Substitutions in a minibinder against a DUF148 domain-containing protein

The target was a DUF148 domain-containing protein from Dracunculus medinensis.

Target sequence: MAEFLKGTDESVKKKFMSLYNDPDVPSEIARREKIHLLAVSLLTSEQLDAYNKYATSMKRRTSAYAARLRQLSPTAREALYTIALIAQNLSKNVRNELKRFALRRKSLA

Starting binder: PSYEFIPEEVEVAEETASLILQAIEAKENGGGASPEEKKAIRSLLAKMREYGDDLRKFVPEEELEELMAILEELLD

In silico complex, binder last:
């Protein structure tokens, strides 16, 4: 999880983890807003400061990733997305079996 | 995810990925890739070789190498 939860009670950690994993939250924007509200209500001033630094850092990382994607050529972005789709849909068992075939060829087995 | 991808990139990527996944499934069942599926495989391999430096900024090199080995095996 995040550094701002270090030193917090287990009950506080459980509430944040429950909200992070809640399948009933309708969007990630809504989840983020609920997490902000939970932080304001449960954290001490020092813990809330750490939370605010964490939240700012995550926002900057997301913006940097998007900027890096936009710098790729359209063909490179297309390839990247294709790779992601294959990896997302490839079962672990299938991946392992095909890796074994590839390794056998290279090792003269 | 598709956050920063334009519709044309998404359409091509989905078609290419579908063909390659079909070739993988065929290999699992003792079959081979169709000519259309092999064309998609060669197309992705060519892009991975040409844009490798860019792709390594987003995908771990080991995962790229594993996928390339799988794709090369499907062309046999």
């Amino acid at each position: 999880m995040a550094e701002f939860l270090k030193g917090t009670d287990e009950s506080v950690k459980k509430k944040f983890m429950s909200l992070y994993n809640d399948p009933d939250v309708p969007s990630e924007i809504a989840r983020r807003e609920k997490i902000h509200l939970l932080a304001v209500s449960l954290l001490t001033s020092e813990q809330l400061d750490a939370y605010n630094k964490y939240a700012t850092s995550m926002k900057r990382r997301t913006s940097a990733y998007a900027a890096r994607l936009r710098q790729l050529s359209p063909t490179a972005r297309e390839a990247l997305y294709t790779i992601a789709l294959i990896a997302q849909n490839l079962s672990k068992n299938v991946r392992n079996e095909l890796k074994r075939f590839a390794l056998r060829r290279k090792s003269l087995a | 995810p598709s956050y920063e991808f334009i519709p044309e990139e998404v359409e091509v990527a989905e078609e290419t990925a579908s063909l390659i996944l079909q070739a993988i499934e065929a290999k699992e069942n003792g079959g081979g890739a169709s000519p259309e599926e092999k064309k998609a495989i060669r197309s992705l391999l060519a892009k991975m070789r040409e844009y490798g430096d860019d792709l390594r900024k987003f995908v771990p090199e080991e995962e790229l190498e594993e996928l390339m080995a799988i794709l090369e095996e499907l062309l046999d």

All structures and effects on binding described here were computed from predicted complexes, and none was measured.

1. The first candidate combined E28D, Y51Q and L67H, one in each binder helix. E28 had touched target V94, Y51 had lain against target T75 and A76, and L67 against target I83. Predicted affinity was lower, so the starting design remained the running best. No reliable pose emerged. Putting polar side chains in place of a ring and a leucine may have weakened the nonpolar packing.

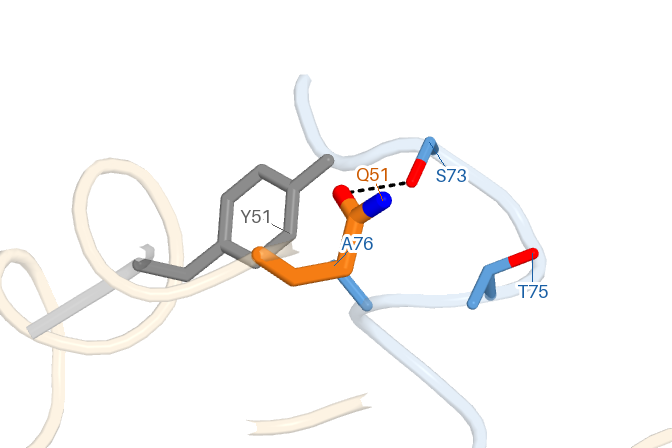
Y51Q beside target S73, T75 and A76, with the old side chain in gray, the new one in orange and target residues in blue. In every panel, a dashed line is a polar contact in that particular model; some don't hold up in repeat predictions, and the text doesn't count them.

2. Next came F5E, S18T and R49K. Only F5, in the binder's N-terminal loop, had steady contacts, with target R77 and Y81. The set was predicted to be neutral and was not kept. None of the new residues held a contact, and binder E4 left target A66, while binder E9 reached target Y81. The loop's packing therefore seemed dispensable.

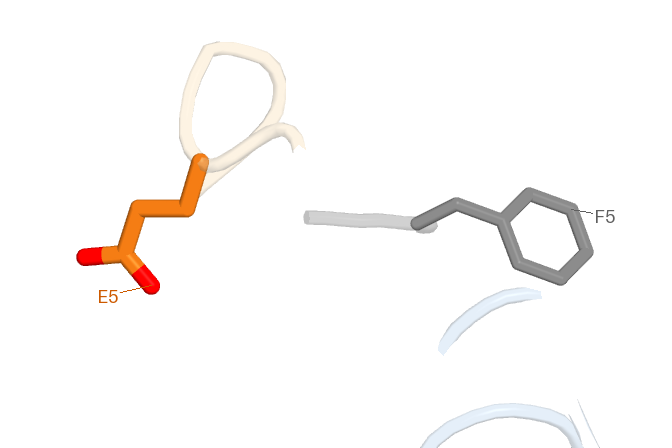
F5E, with the old binder laid onto the new pose and no target residue near enough to draw.

3. E9D, M48F and F58M were tried together. E9 had met target P74, R77 and E78, forming a salt bridge with R77, and M48 had touched target I83. F58 had nestled among target Y65, R68, L69, L72 and L80. The result was a predicted loss, and the candidate was dropped. Its pose was uncertain. A flexible methionine may have filled the phenylalanine's pocket poorly, or the shorter acid may have fallen short of R77.

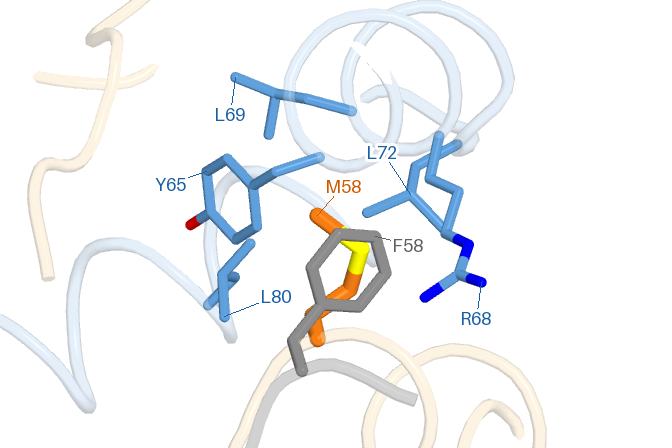
F58M among target Y65, R68, L69, L72 and L80.

4. This candidate carried S2R, K57L and I70V. S2 had no steady partner, K57 hydrogen-bonded to target R68 through the backbone, and I70 rested on target L98. Predicted affinity was about the same, and the running best stood. R2 reached target Y81, and L57 kept the hydrogen bond, which evidently did not need lysine. V70 only grazed target A102. Binder D76 also lost its salt bridge to target R105, at no apparent net cost.

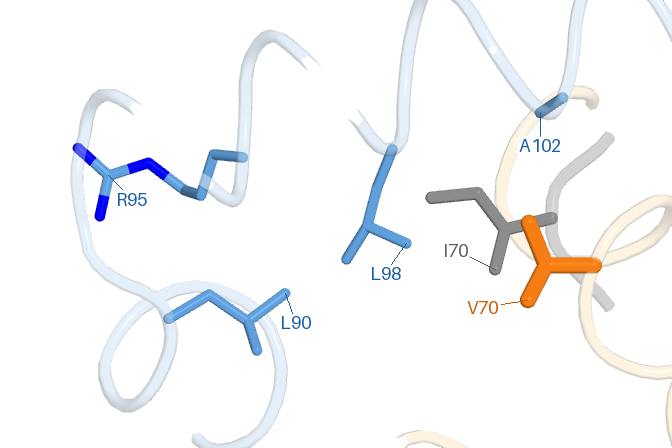
I70V with target L90, R95, L98 and A102.

5. V12N and E14Q in helix 1 were joined by L64Y in helix 3. V12 had touched target E78, E14 had touched target L85, and L64 had brushed target I83. The substitutions were predicted to be harmless but were not adopted. N12 still met E78, while Q14 and Y64 made only light contact with L85 and I83. These positions probably lay at the rim, where polar groups could stay solvated.

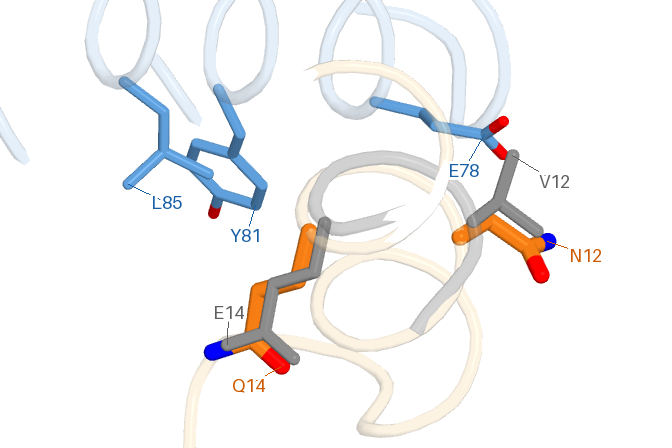
V12N and E14Q near target E78, Y81 and L85.

6. L44R, E73V and D76A followed. L44, in helix 2, had packed against target A79 and T82. E73 had touched target F101, and both E73 and D76 had formed salt bridges with target R105. A large predicted loss ruled the candidate out. No dependable pose was found. Forcing a charge onto a small, uncharged patch was a plausible cause, perhaps compounded by removing both acids at once.

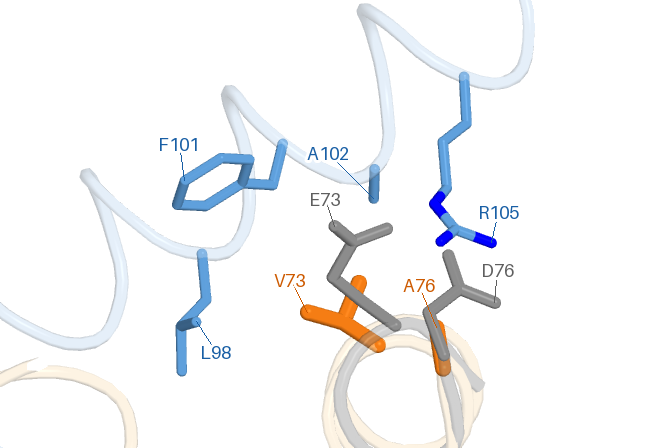
E73V and D76A near target L98, F101, A102 and R105.

7. The next set was E14D, T16V and D76Y. E14 had lain on target L85 and T16 on target T82, and D76 had paired with target R105. It was predicted to be strongly deleterious and was discarded. The complex could not be placed with confidence, leaving no contacts to explain the result. Aspartate and valine are both modest helix formers, and valine lacks threonine's hydroxyl, so helix 1 or its fit may have suffered.

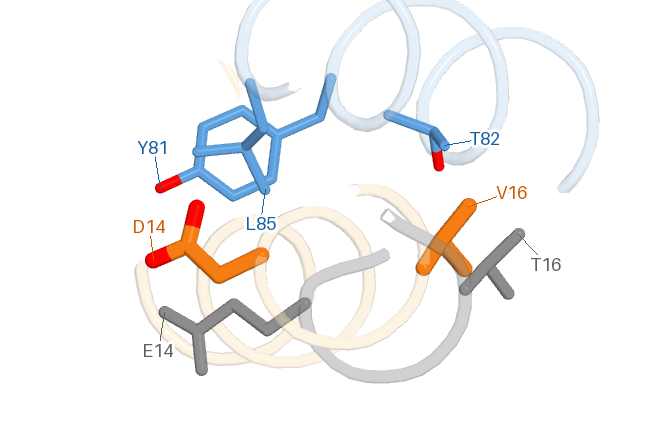
T16V and E14D near target Y81, T82 and L85, with the variant laid onto the earlier design's pose.

8. I24F was paired with L64K. I24 had sat against target L90 and L98, and L64 had skimmed target I83. The pair was predicted to be harmful and was set aside. F24 kept both leucines and added target V94, but K64 had no steady partner and binder L55 lost I83. The rigid ring may have been too bulky, or the lysine may have unsettled the packing around I83.

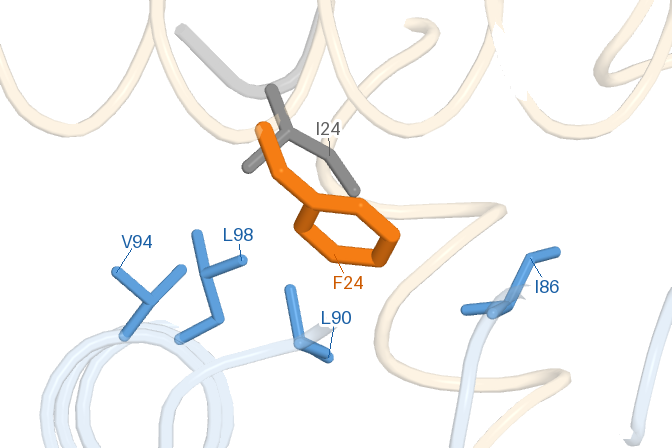
I24F among target I86, L90, V94 and L98.

9. A13I, Y51F and D54G were made together. A13 had fitted against target Y81 and T82, Y51 against target T75 and A76, and D54 against target L72. Predicted affinity was much lower, and the running best was unchanged. There was no trustworthy pose. Isoleucine may have crowded a space suited to alanine, although the lost tyrosine hydroxyl or a glycine within helix 2 could also have been responsible.

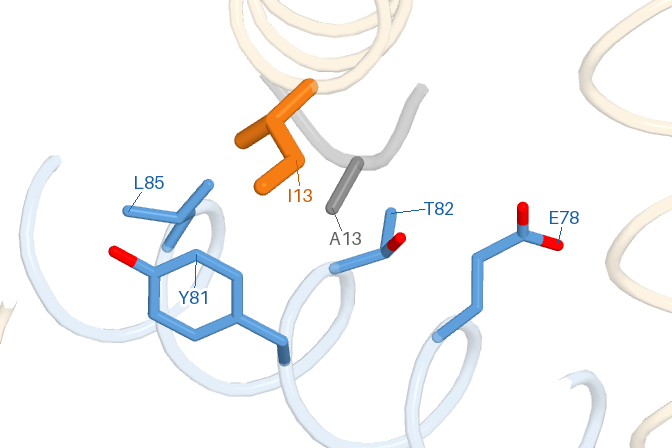
A13I near target E78, Y81, T82 and L85, with the variant laid onto the earlier design's pose.

10. This candidate introduced M48Y, E66M and E72D. M48 had touched target I83, E66 had formed a salt bridge with target K99, and E72 had grazed target R105. No clear change was predicted, and none was retained. M66 still lay along K99, whereas Y48 and D72 had no steady contacts. Binder L44 reached I83, possibly covering for M48, and the salt bridge appeared nonessential.

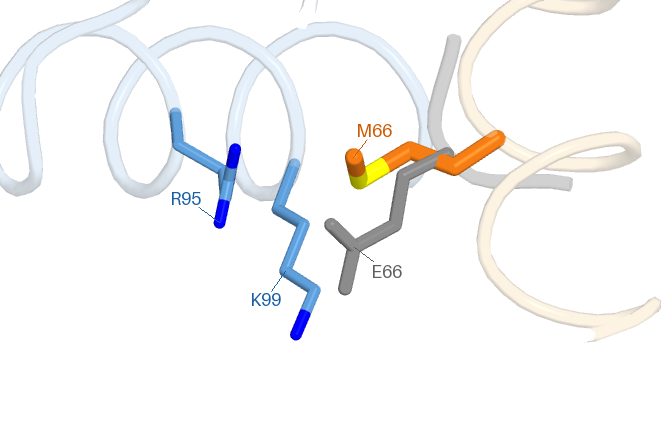
E66M beside target R95 and K99.

11. V12A, L44M and L67R came next. V12 had met target E78, L44 target A79 and T82, and L67 target I83. They gave a predicted loss and were left behind. A12 and M44 kept the old contacts, and M44 added I83, though binder K47 lost A79. R67 left I83 and only brushed target A87 and L90. As with histidine earlier, a polar residue at binder position 67 probably suited this hydrophobic surface poorly.

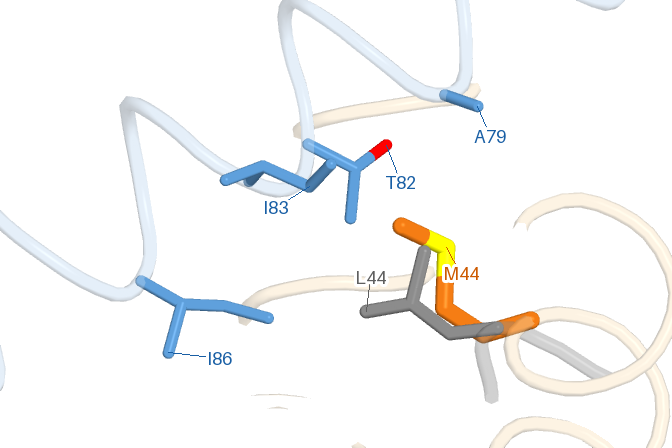
L44M against target A79, T82, I83 and I86.

12. K27R was combined with A69L and E73F in helix 3. K27 had grazed target L98, A69 had touched target A102, and E73 had met target F101 while pairing with target R105. A predicted gain made this the running best. Binder L69 covered A102 and target L103, and F73 spread across L98, F101, A102 and R105, while R27 had no steady contact. Broader nonpolar packing on this target helix probably outweighed the lost salt bridge.

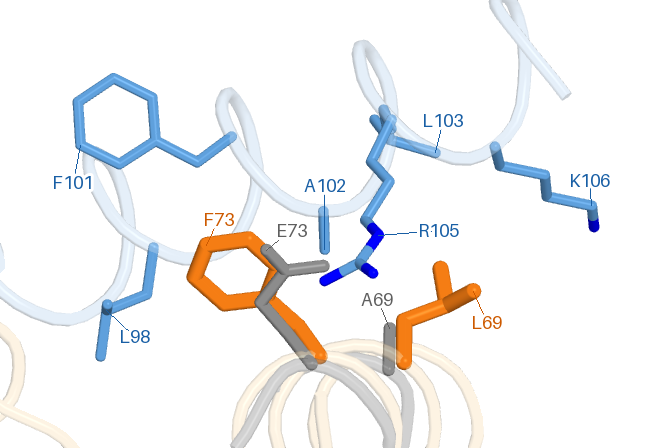
E73F and A69L along target L98, F101, A102, L103, R105 and K106.

13. E4G and I24M were added to that design. Loop residue E4 had touched target A66 and L69, and I24 had rested on target L90 and L98. The pair was predicted to be beneficial and was carried forward. M24 kept both leucines and gained target I86, while G4 made only faint contacts. Binder Y3, L21 and R27 reached target T62, L90 and L98, respectively. Methionine may have adapted to the patch better than phenylalanine had, or glycine may have let the loop settle.

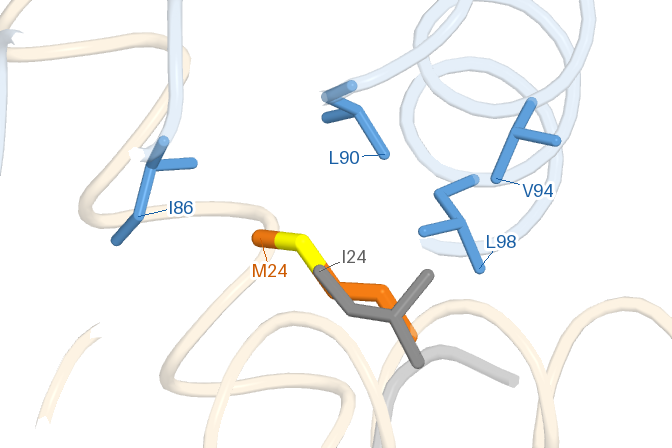
I24M among target I86, L90, V94 and L98.

14. The next candidate carried E66A and F73E. E66 had formed salt bridges with target R95 and K99, and F73 had covered target F101, A102 and R105. Predicted affinity was lower, so the previous design stayed. A66 touched target L98, and E73 met only F101, without its original salt bridge. Binder M24 and R27 lost L98, and E28 lost target V94. The cause may have been giving up both packing and charge pairing in this region.

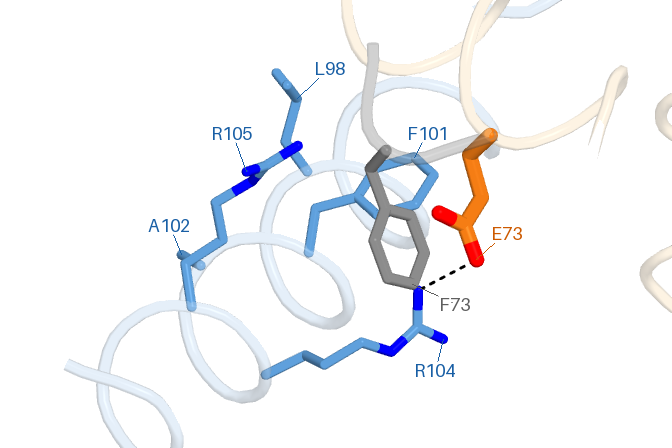
F73E near target L98, F101, A102, R104 and R105.

15. E28R, F73D and D76N were then tried. E28 had touched target V94, F73 had lain on target F101, A102 and R105, and D76 had paired with R105. The set was predicted to be helpful and became the running best. R28 packed along V94 and target L98 and formed a salt bridge with target E97. D73 touched A102 and took over the bridge to R105, which N76 still contacted, and binder R27 reached F101. Better charge matching probably compensated for the missing ring.

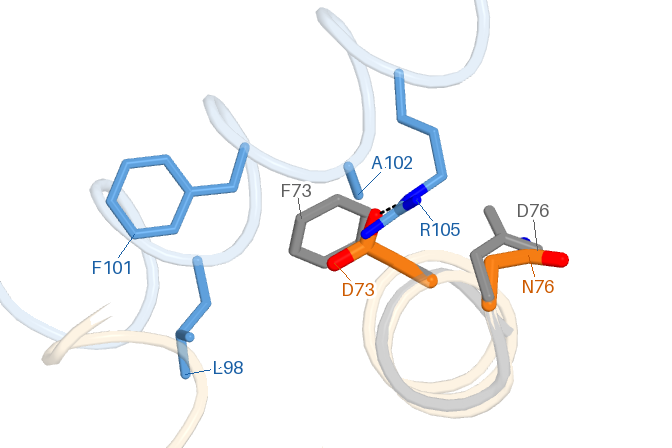
F73D and D76N near target L98, F101, A102 and R105.

16. F5D was paired with V10Y. F5 had touched target L69, R77 and Y81, and V10 had also met Y81. The prediction was neutral, and the running best was kept. D5 had no steady partner, while Y10 covered Y81 and target L85, and binder E9 shifted its packing from R77 to target E78 and Y81. Again, neighboring residues seemed able to make up for F5.

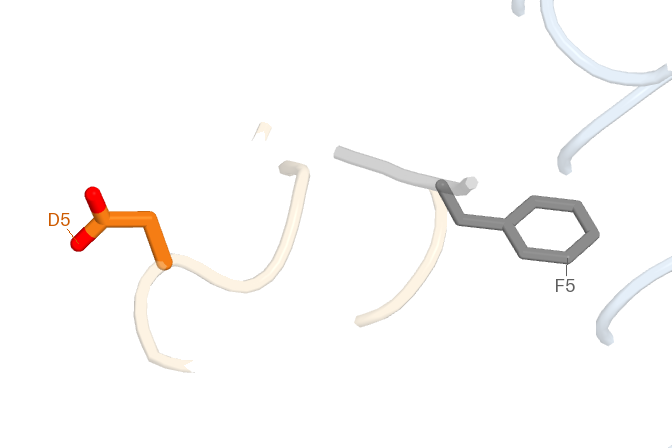
F5D, with the old binder laid onto the new pose and no target residue within drawing range.

17. T16L and Y51L were made together. T16 had packed against target T82, and Y51 against target T75 and A76. They produced a large predicted loss and were not kept. No confident arrangement of the complex was obtained. Every candidate altering either position had lost predicted affinity, suggesting a need for their shapes or hydroxyls, though neither was ever changed alone.

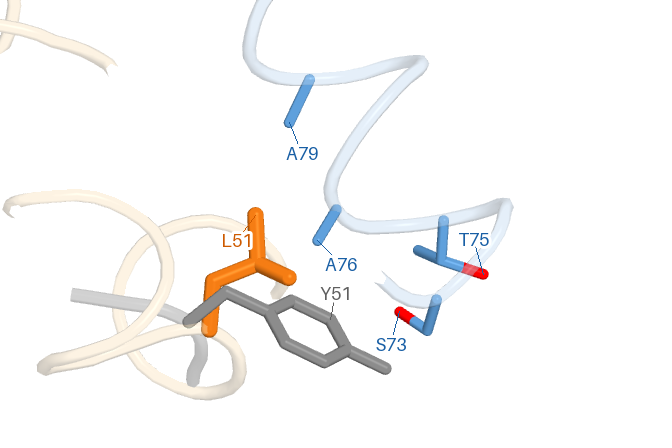
Y51L near target S73, T75, A76 and A79, with the variant laid onto the earlier design's pose.

The best design overall was candidate 15, which differed from the start by E4G, I24M, K27R, E28R, A69L, E73D and D76N. Its modelled interface was confident, and its predicted affinity was much higher than the starting design's.

Final binder: PSYGFIPEEVEVAEETASLILQAMEARRNGGGASPEEKKAIRSLLAKMREYGDDLRKFVPEEELEELMLILEDLLN

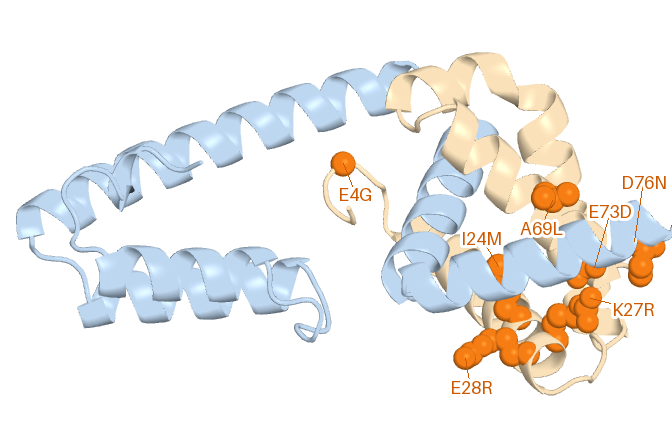
The final complex, with the target in pale blue, the binder in pale orange and side chains that differ from the start as orange spheres.

The predictions favored keeping the binder's central packing: small A13 and T16 against target T82, Y51 on target T75 and A76, F58 in the pocket around target L69, L72 and L80, and leucines at 44 and 67 on target A79 and I83. The favored additions lay toward the target's C-terminal end. These were a flexible hydrophobe at binder position 24 for target I86, L90 and L98, leucine at 69 for target A102 and L103, and arginine at 28 for target E97. Binder position 73 did well with either a ring on target F101 or an aspartate paired with target R105. Binder positions 5 and 57 appeared tolerant. The predictions argued against positive or polar residues at 44 and 67, added bulk at 13, and replacing T16, Y51 or F58. Because substitutions always came in groups, each of these preferences remained an inference.